# Mutating a nanobody against a Chlorovirus protein

The target is the PBCV-specific basic adaptor domain-containing protein from Chlorovirus.

Target sequence: MYPFQSRGKQAYRSDAPKKKAKTTGTTGTARTRERLVWQKKHLQQAEEQAKSAAGTQKMLLEDAKRADATAADFQQKTKPFMKAITNARYYGGSGNVGTLMRQREAVQANAEKYKKLASDKRRQAAAFAKRAAKWEKEATKMRAHVRKNTNVLAKKLNTLSKQGRTG

Starting nanobody, numbered sequentially along the chain: EVKLVESGGGLVQPGGSLRLSCAASGSDISGFTMGWYRQTPGKQRDLVADINDDGIGLYGDSVKGRFTISRDNTKNTVYLQMNSLKPEDTAVYYCYGLTNFGDLYWGQGTQVTVSS

Co-folded model of the target and the binder:
Amino acid sequence: MYPFQSRGKQAYRSDAPKKKAKTTGTTGTARTRERLVWQKKHLQQAEEQAKSAAGTQKMLLEDAKRADATAADFQQKTKPFMKAITNARYYGGSGNVGTLMRQREAVQANAEKYKKLASDKRRQAAAFAKRAAKWEKEATKMRAHVRKNTNVLAKKLNTLSKQGRTG
Amino acid sequence: EVKLVESGGGLVQPGGSLRLSCAASGSDISGFTMGWYRQTPGKQRDLVADINDDGIGLYGDSVKGRFTISRDNTKNTVYLQMNSLKPEDTAVYYCYGLTNFGDLYWGQGTQVTVSS
């Protein structure tokens, strides 16, 4: 697995140390330390990815609010056209009604486009929320591995310390 | 791998204009949402503008009416026309691209400085 690939082109993968025959003593300590260094880097990367995805979710939700506001602005702009159409029909404003109706329809169509854009931004934000959760799950798993190997290293160092007391 | 390269930044006087370009390579951007965020030191990135695959532009409140986003899919490039520039527009401008699959790419940024 490569640690920095996307979901489409962005799949996570790493160059984990290969599994080999178990060793003990000073050589086993060195292998445990090497694995721990890799796992801590992997953990940091997973935490960064989770934080990045959560930040992108927040950005997209803010953009969705802006799109909603833009839609509302266009919706408000339909009101003068509706009033002008009513006045033209009741007070003899001839000739303009067809043009006013097309203008109102264009403004309303823009309002609907921005409502859809807000919905699309929220759908994208939800995808990044799922991505953040995926990376947090990976981080949780790697924290457990780091804890396990930290305990293994501590046990090995305690054994070596007892062996070295006789000197 | 998608690479985004911004150009067109620089120093300009208040009231002046700049045109930023974001050239993409490694993938066709016609299906992407493309745009710009900007950042001043110590602050979060703020939306400047983006444009979706249907050509619908979304603008930050502070730039609405002054900036125009556009895209030329035949050149795999997105443009930001920045008119009536103010000192408050001084920032690093980052191009971004968002795929339909949720992949997000950022450029390295280009400095825009609006100063007398």

Every structure and outcome here is a computed prediction, not a laboratory measurement.

## Isoleucine 56 to leucine, glycine 57 to serine, leucine 104 to isoleucine

Following these mutations, the binder is predicted to bind far less tightly. In CDR2, Ile56 originally rests against the target's Lys113 and Tyr114, and the Gly57 backbone hydrogen-bonds to Tyr114. In CDR3, Leu104 meets the target's Thr56. The mutant has no reliable placement, and no single mutation can be blamed.

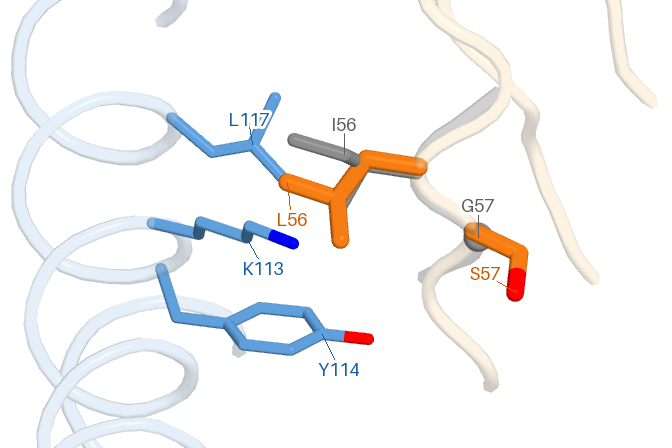
Isoleucine 56 to leucine and glycine 57 to serine are overlaid on the earlier pose, with old side chains gray, new ones orange and target Lys113, Tyr114 and Leu117 blue. Only one of the repeated predictions is pictured each time, with dashes for its possible hydrogen bonds; a bond that most other predictions lack is treated as absent in the text.

## Isoleucine 56 to leucine, aspartate 103 to isoleucine, tyrosine 105 to histidine

The predicted verdict on this mutant is impaired binding. The binder docks differently, with Leu56 against the target's Asp63, Arg66, Ala67, Tyr114 and Leu117. In CDR3, position 103 trades faint contact with target Arg7 and Arg131 for a brush with Gln103, while position 105 makes no lasting contact either way.

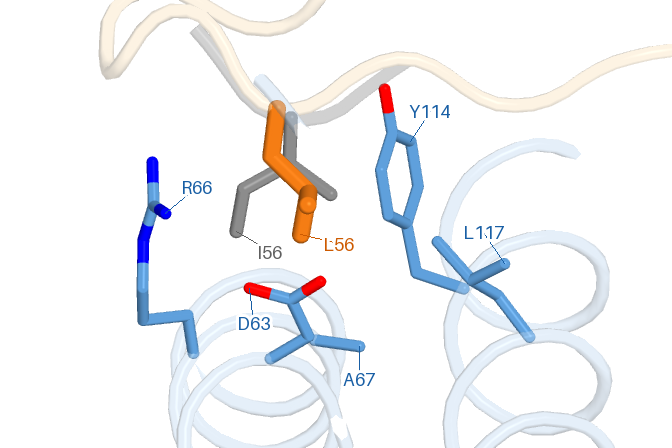
Isoleucine 56 to leucine is shown in the new pose, with the old binder overlaid, near target Asp63, Arg66 and Tyr114.

## Tyrosine 96 to serine

One would expect this mutant to bind more weakly than the best design so far. Tyr96, in CDR3, grazes the target's Asp63 and Lys121, and serine loses that contact. The ring may fill space or brace the loop.

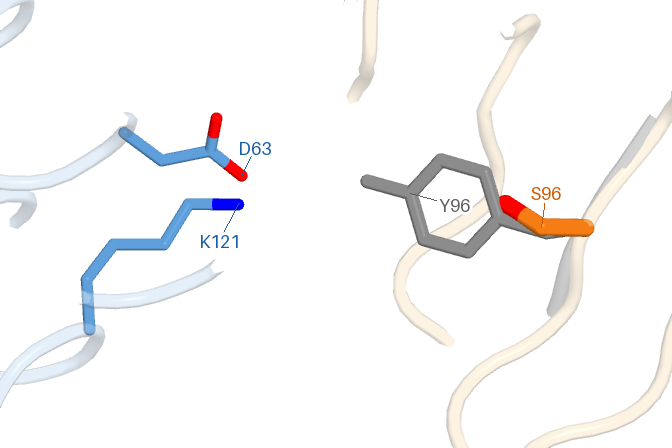
Tyrosine 96 to serine is shown with target Asp63 and Lys121.

## Threonine 33 to lysine

Owing to this mutation, the modelled complex weakens greatly. Thr33, in CDR1, lightly touches the target's Lys121, whereas the mutant finds no convincing pose. A long, positive side chain probably crowds and repels that lysine.

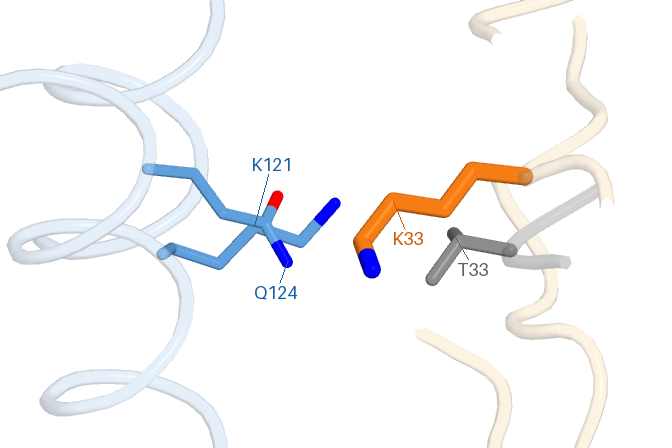
Threonine 33 to lysine is shown with target Lys121 and Gln124.

## Leucine 98 to valine

The call here is that predicted binding is about flat. In CDR3, the shorter valine keeps leucine's contacts with the target's Gln124 and Phe128 but loses Leu60. The binder's Thr33 and Asn100 gain hydrogen bonds to Gln124, which may compensate. Leu98 is retained.

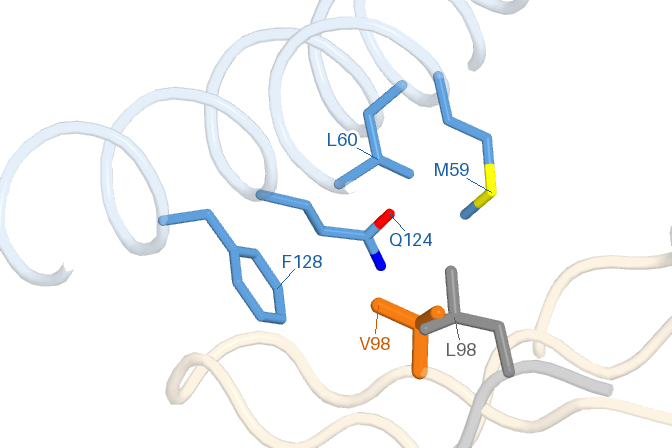
Leucine 98 to valine is shown with target Leu60, Gln124 and Phe128.

## Isoleucine 56 to glycine, glycine 57 to isoleucine, leucine 58 to glutamine

These mutations are predicted to be highly detrimental to binding, leaving no dependable pose. Leu58, in CDR2, normally nestles among the target's Asp63, Arg66, Ala67, Tyr114, Leu117 and Lys121. Making it polar while removing the Ile56 side chain plausibly costs hydrophobic packing, though the effects cannot be separated.

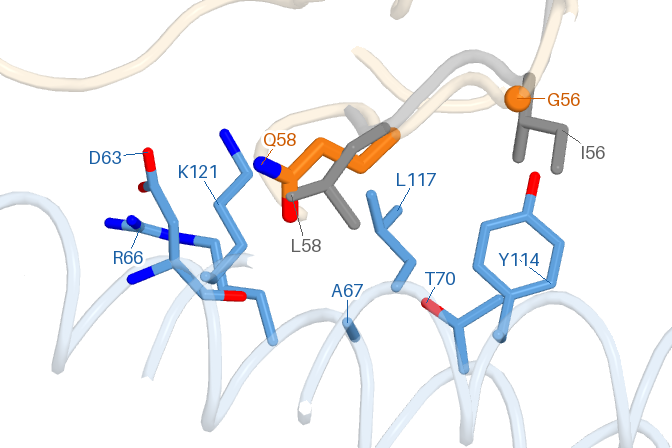
Leucine 58 to glutamine and isoleucine 56 to glycine are overlaid on the earlier pose near target Asp63, Arg66 and Tyr114.

## Glycine 57 to tyrosine, tyrosine 59 to serine, leucine 98 to valine

With these mutations, the binder is expected to bind much less tightly, and its placement becomes uncertain. Val98 is tolerated alone, so suspicion falls on CDR2. There, a bulky ring arrives beside the target's Tyr114, and the binder loses Tyr59, which skims the target's Arg66.

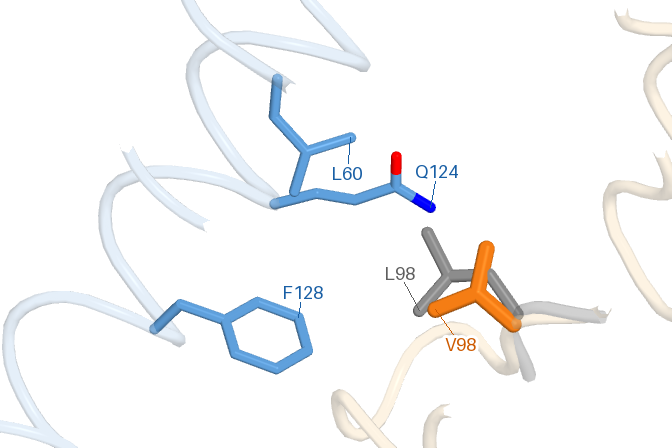
Leucine 98 to valine is overlaid on the earlier pose near target Leu60, Gln124 and Phe128.

## Leucine 58 to isoleucine

The computed verdict is a severely impaired binder. Leucine's broad contact around the target's Ala67 and Leu117 gives way to no credible pose. Isoleucine is equally large and similarly hydrophobic but branches nearer the backbone, suggesting that this site selects for shape.

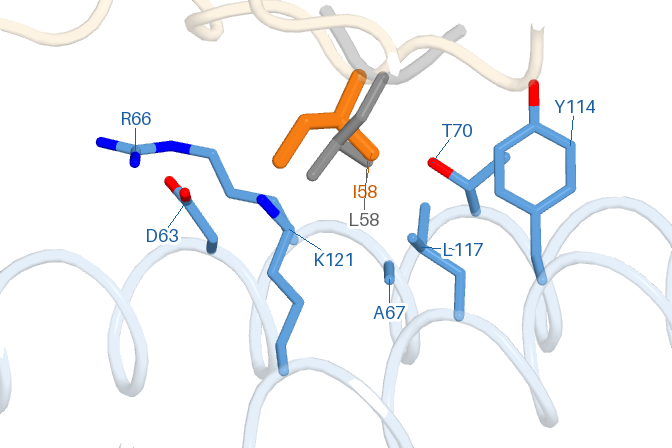
Leucine 58 to isoleucine is shown with target Asp63, Arg66, Ala67 and Leu117.

## Phenylalanine 101 to glutamine

One would expect this mutant to bind more tightly. Both side chains at this CDR3 position only graze the target's Arg131, so the contacts do not explain the gain. A polar amide may suit a largely exposed position better than an oily ring. This becomes the best design so far, and Gln101 is carried forward.

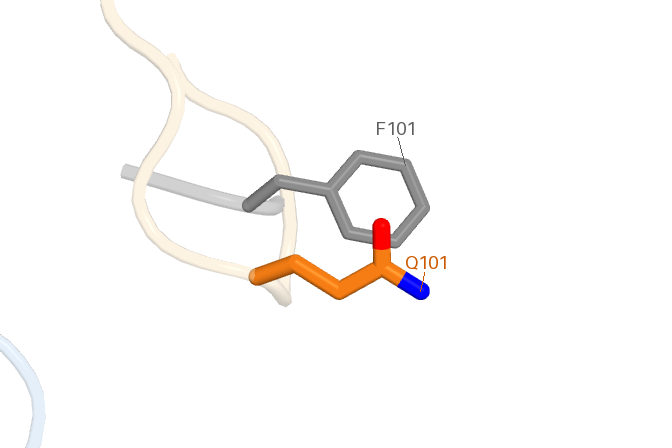
Phenylalanine 101 to glutamine is shown, with no target residue close enough to draw.

## Isoleucine 56 to valine

This mutation weakens the predicted complex. Valine, one carbon shorter, still lies against the target's Tyr114 but no longer reaches Lys113. That lost packing may account for the decline, and Ile56 stays.

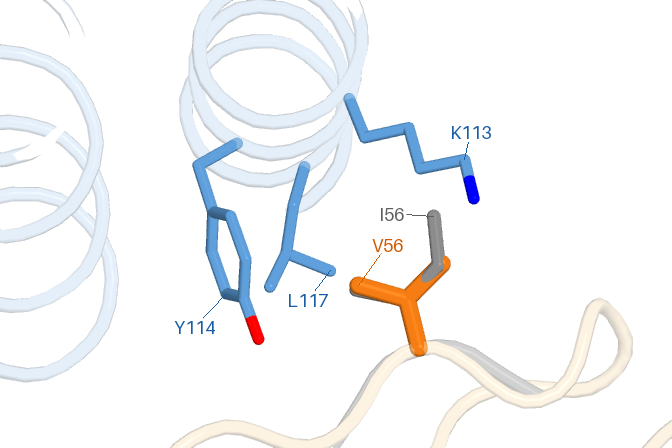
Isoleucine 56 to valine is shown with target Lys113, Tyr114 and Leu117.

## Leucine 104 to threonine

The call for this mutant is that predicted binding is sharply down. Leu104 covers the target's Thr56, but with threonine the binder has no settled position. The shorter, more polar side chain probably cannot supply the same nonpolar surface.

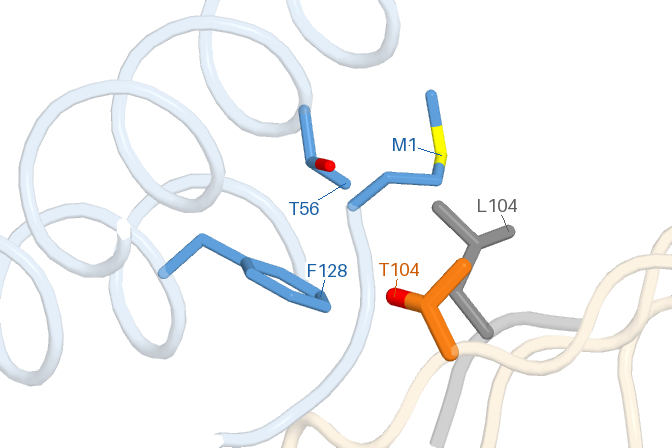
Leucine 104 to threonine is shown with target Met1, Thr56 and Phe128.

## Glycine 102 to arginine, leucine 104 to lysine, tyrosine 105 to leucine

These CDR3 mutations are predicted to harm binding greatly. In the best design so far, the Gly102 backbone hydrogen-bonds to the target's Arg131, Leu104 meets Thr56, and Tyr105 leans on Arg7 and Gly8. No reliable pose remains. Adding positive charges against an already basic target may contribute, as may losing Leu104.

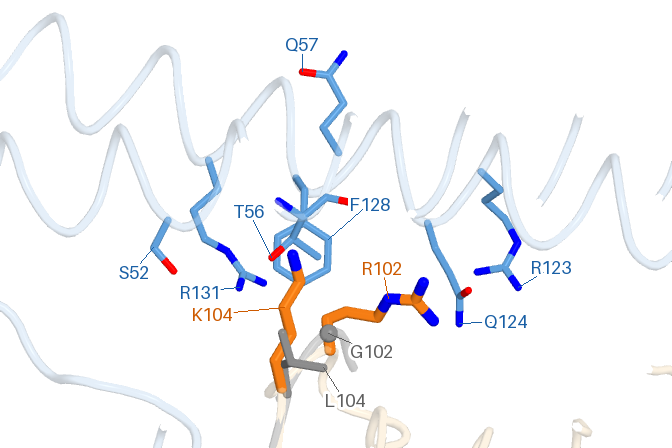
Glycine 102 to arginine and leucine 104 to lysine are overlaid on the earlier pose near target Thr56, Phe128 and Arg131.

## Leucine 58 to phenylalanine, leucine 104 to histidine, tyrosine 105 to arginine

After these mutations, the binder is predicted to bind far less tightly and lacks a convincing pose. Rings replace both Leu58, now lying against the target's Asp63, Arg66, Ala67 and Lys121, and Leu104. Either could fit poorly, and the new Arg105 could repel the target's Arg7.

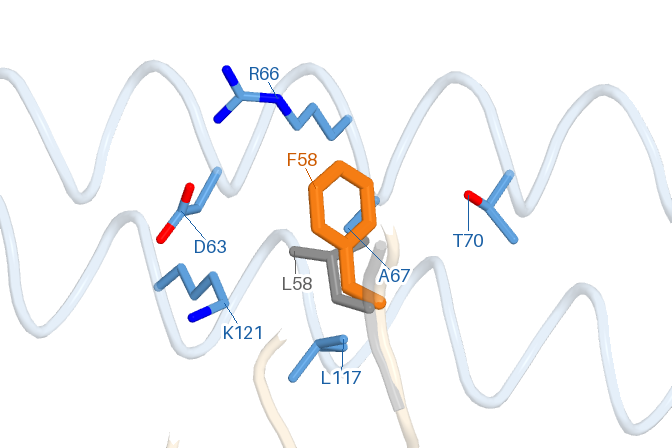
Leucine 58 to phenylalanine is overlaid on the earlier pose near target Asp63, Arg66, Ala67 and Lys121.

## Leucine 58 to glutamate, tyrosine 96 to arginine, tyrosine 105 to threonine

The predicted verdict is a badly impaired binder, with no trustworthy placement. Glu58 could in principle pair with the target's Arg66 or Lys121, but it also brings negative charge near Asp63 and sacrifices leucine's packing. Both tyrosine rings disappear too, so the cause is unresolved.

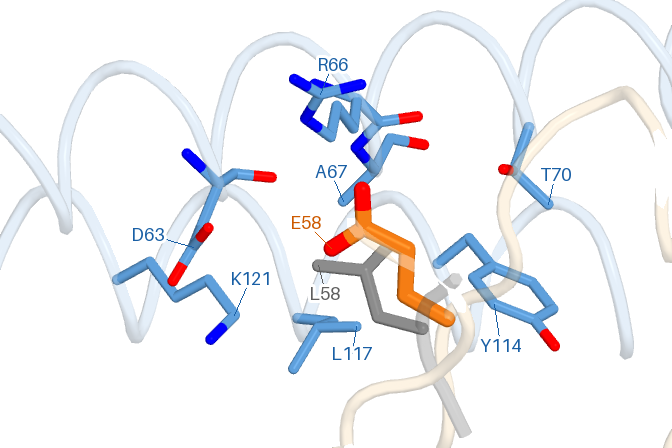
Leucine 58 to glutamate is shown with target Asp63, Arg66 and Lys121.

## Aspartate 50 to phenylalanine, leucine 58 to phenylalanine, leucine 104 to tyrosine

One would expect this mutant to bind much more weakly. Asp50, in CDR2, forms a salt bridge with the target's Lys121 despite sitting near the like-charged Asp63. Phenylalanine can make no such bridge, and three added rings may overcrowd the interface. No dependable pose emerges.

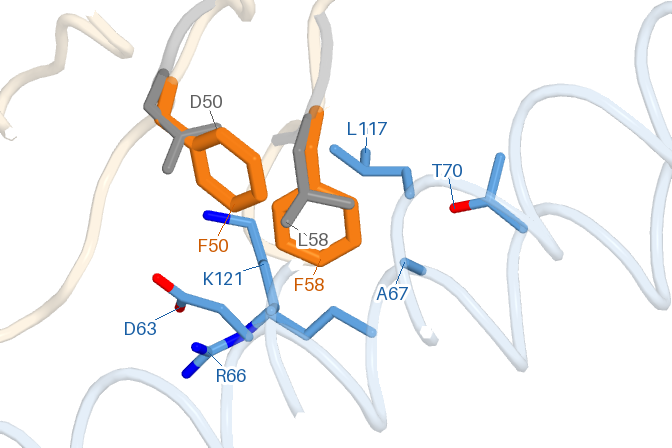
Leucine 58 to phenylalanine and aspartate 50 to phenylalanine are overlaid on the earlier pose near target Asp63, Arg66 and Lys121.

## Isoleucine 56 to valine, glycine 57 to isoleucine, aspartate 103 to asparagine

Owing to these mutations, the modelled complex strengthens, and all three are kept. Val56 contacts the target's Tyr114 but not Lys113, Ile57 preserves the backbone hydrogen bond to Tyr114, and position 103 has no stable contact before or after. The binder's Leu47 gains packing on target Asp63, while its Asn52 loses Leu117.

Val56 alone is unfavorable, so its companions apparently compensate, though the contacts do not show how. Ile57 also appears in an earlier, much poorer mutant, which suggests that the accompanying mutations matter.

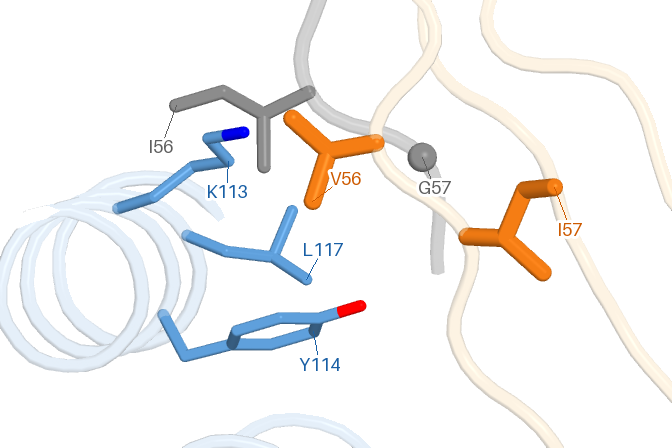
Isoleucine 56 to valine and glycine 57 to isoleucine are shown with target Lys113, Tyr114 and Leu117.

## The resulting design

The best design overall carries Val56, Ile57, Gln101 and Asn103. It is predicted to bind better than the starting nanobody, with moderate confidence in its interface.

Final sequence: EVKLVESGGGLVQPGGSLRLSCAASGSDISGFTMGWYRQTPGKQRDLVADINDDGVILYGDSVKGRFTISRDNTKNTVYLQMNSLKPEDTAVYYCYGLTNQGNLYWGQGTQVTVSS

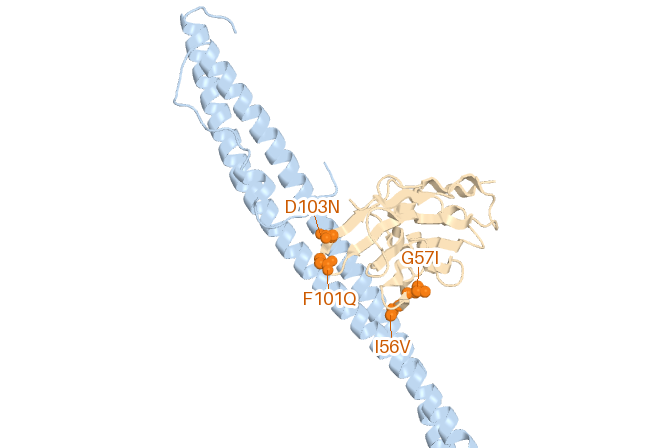
The whole final complex shows the target in pale blue, the binder in pale orange and side chains that differ from the start as orange spheres.

## What this target wants from a binder

The predictions favor a binder that lays nonpolar side chains across the target's helices. Leu58 fits among the target's Asp63, Arg66, Ala67 and Lys121, and Leu104 covers Thr56. Every mutant replacing either leucine fares far worse, including one with a single mutation at each site. Position 98 accepts leucine or valine against the target's Gln124 and Phe128. At position 56, isoleucine is preferred to valine beside target Tyr114 when nothing else changes.

Polar anchors accompany this packing: the Asp50 salt bridge to target Lys121, and backbone hydrogen bonds from position 57 to Tyr114 and from Gly102 to Arg131. The framework contributes too, although it is never mutated. Its Tyr37 and Trp106 rest on target Met59, its Leu47 meets Asp63 and Arg66, and its Tyr37 and Gln44 hydrogen-bond to Asp63 and Lys58, respectively.

At the margins, the predictions favor glutamine over phenylalanine at binder position 101, and the combination of Val56, Ile57 and Asn103. They argue against lysine at position 33, shrinking Tyr96 to serine, and assuming that a similar side chain can stand in for Leu58.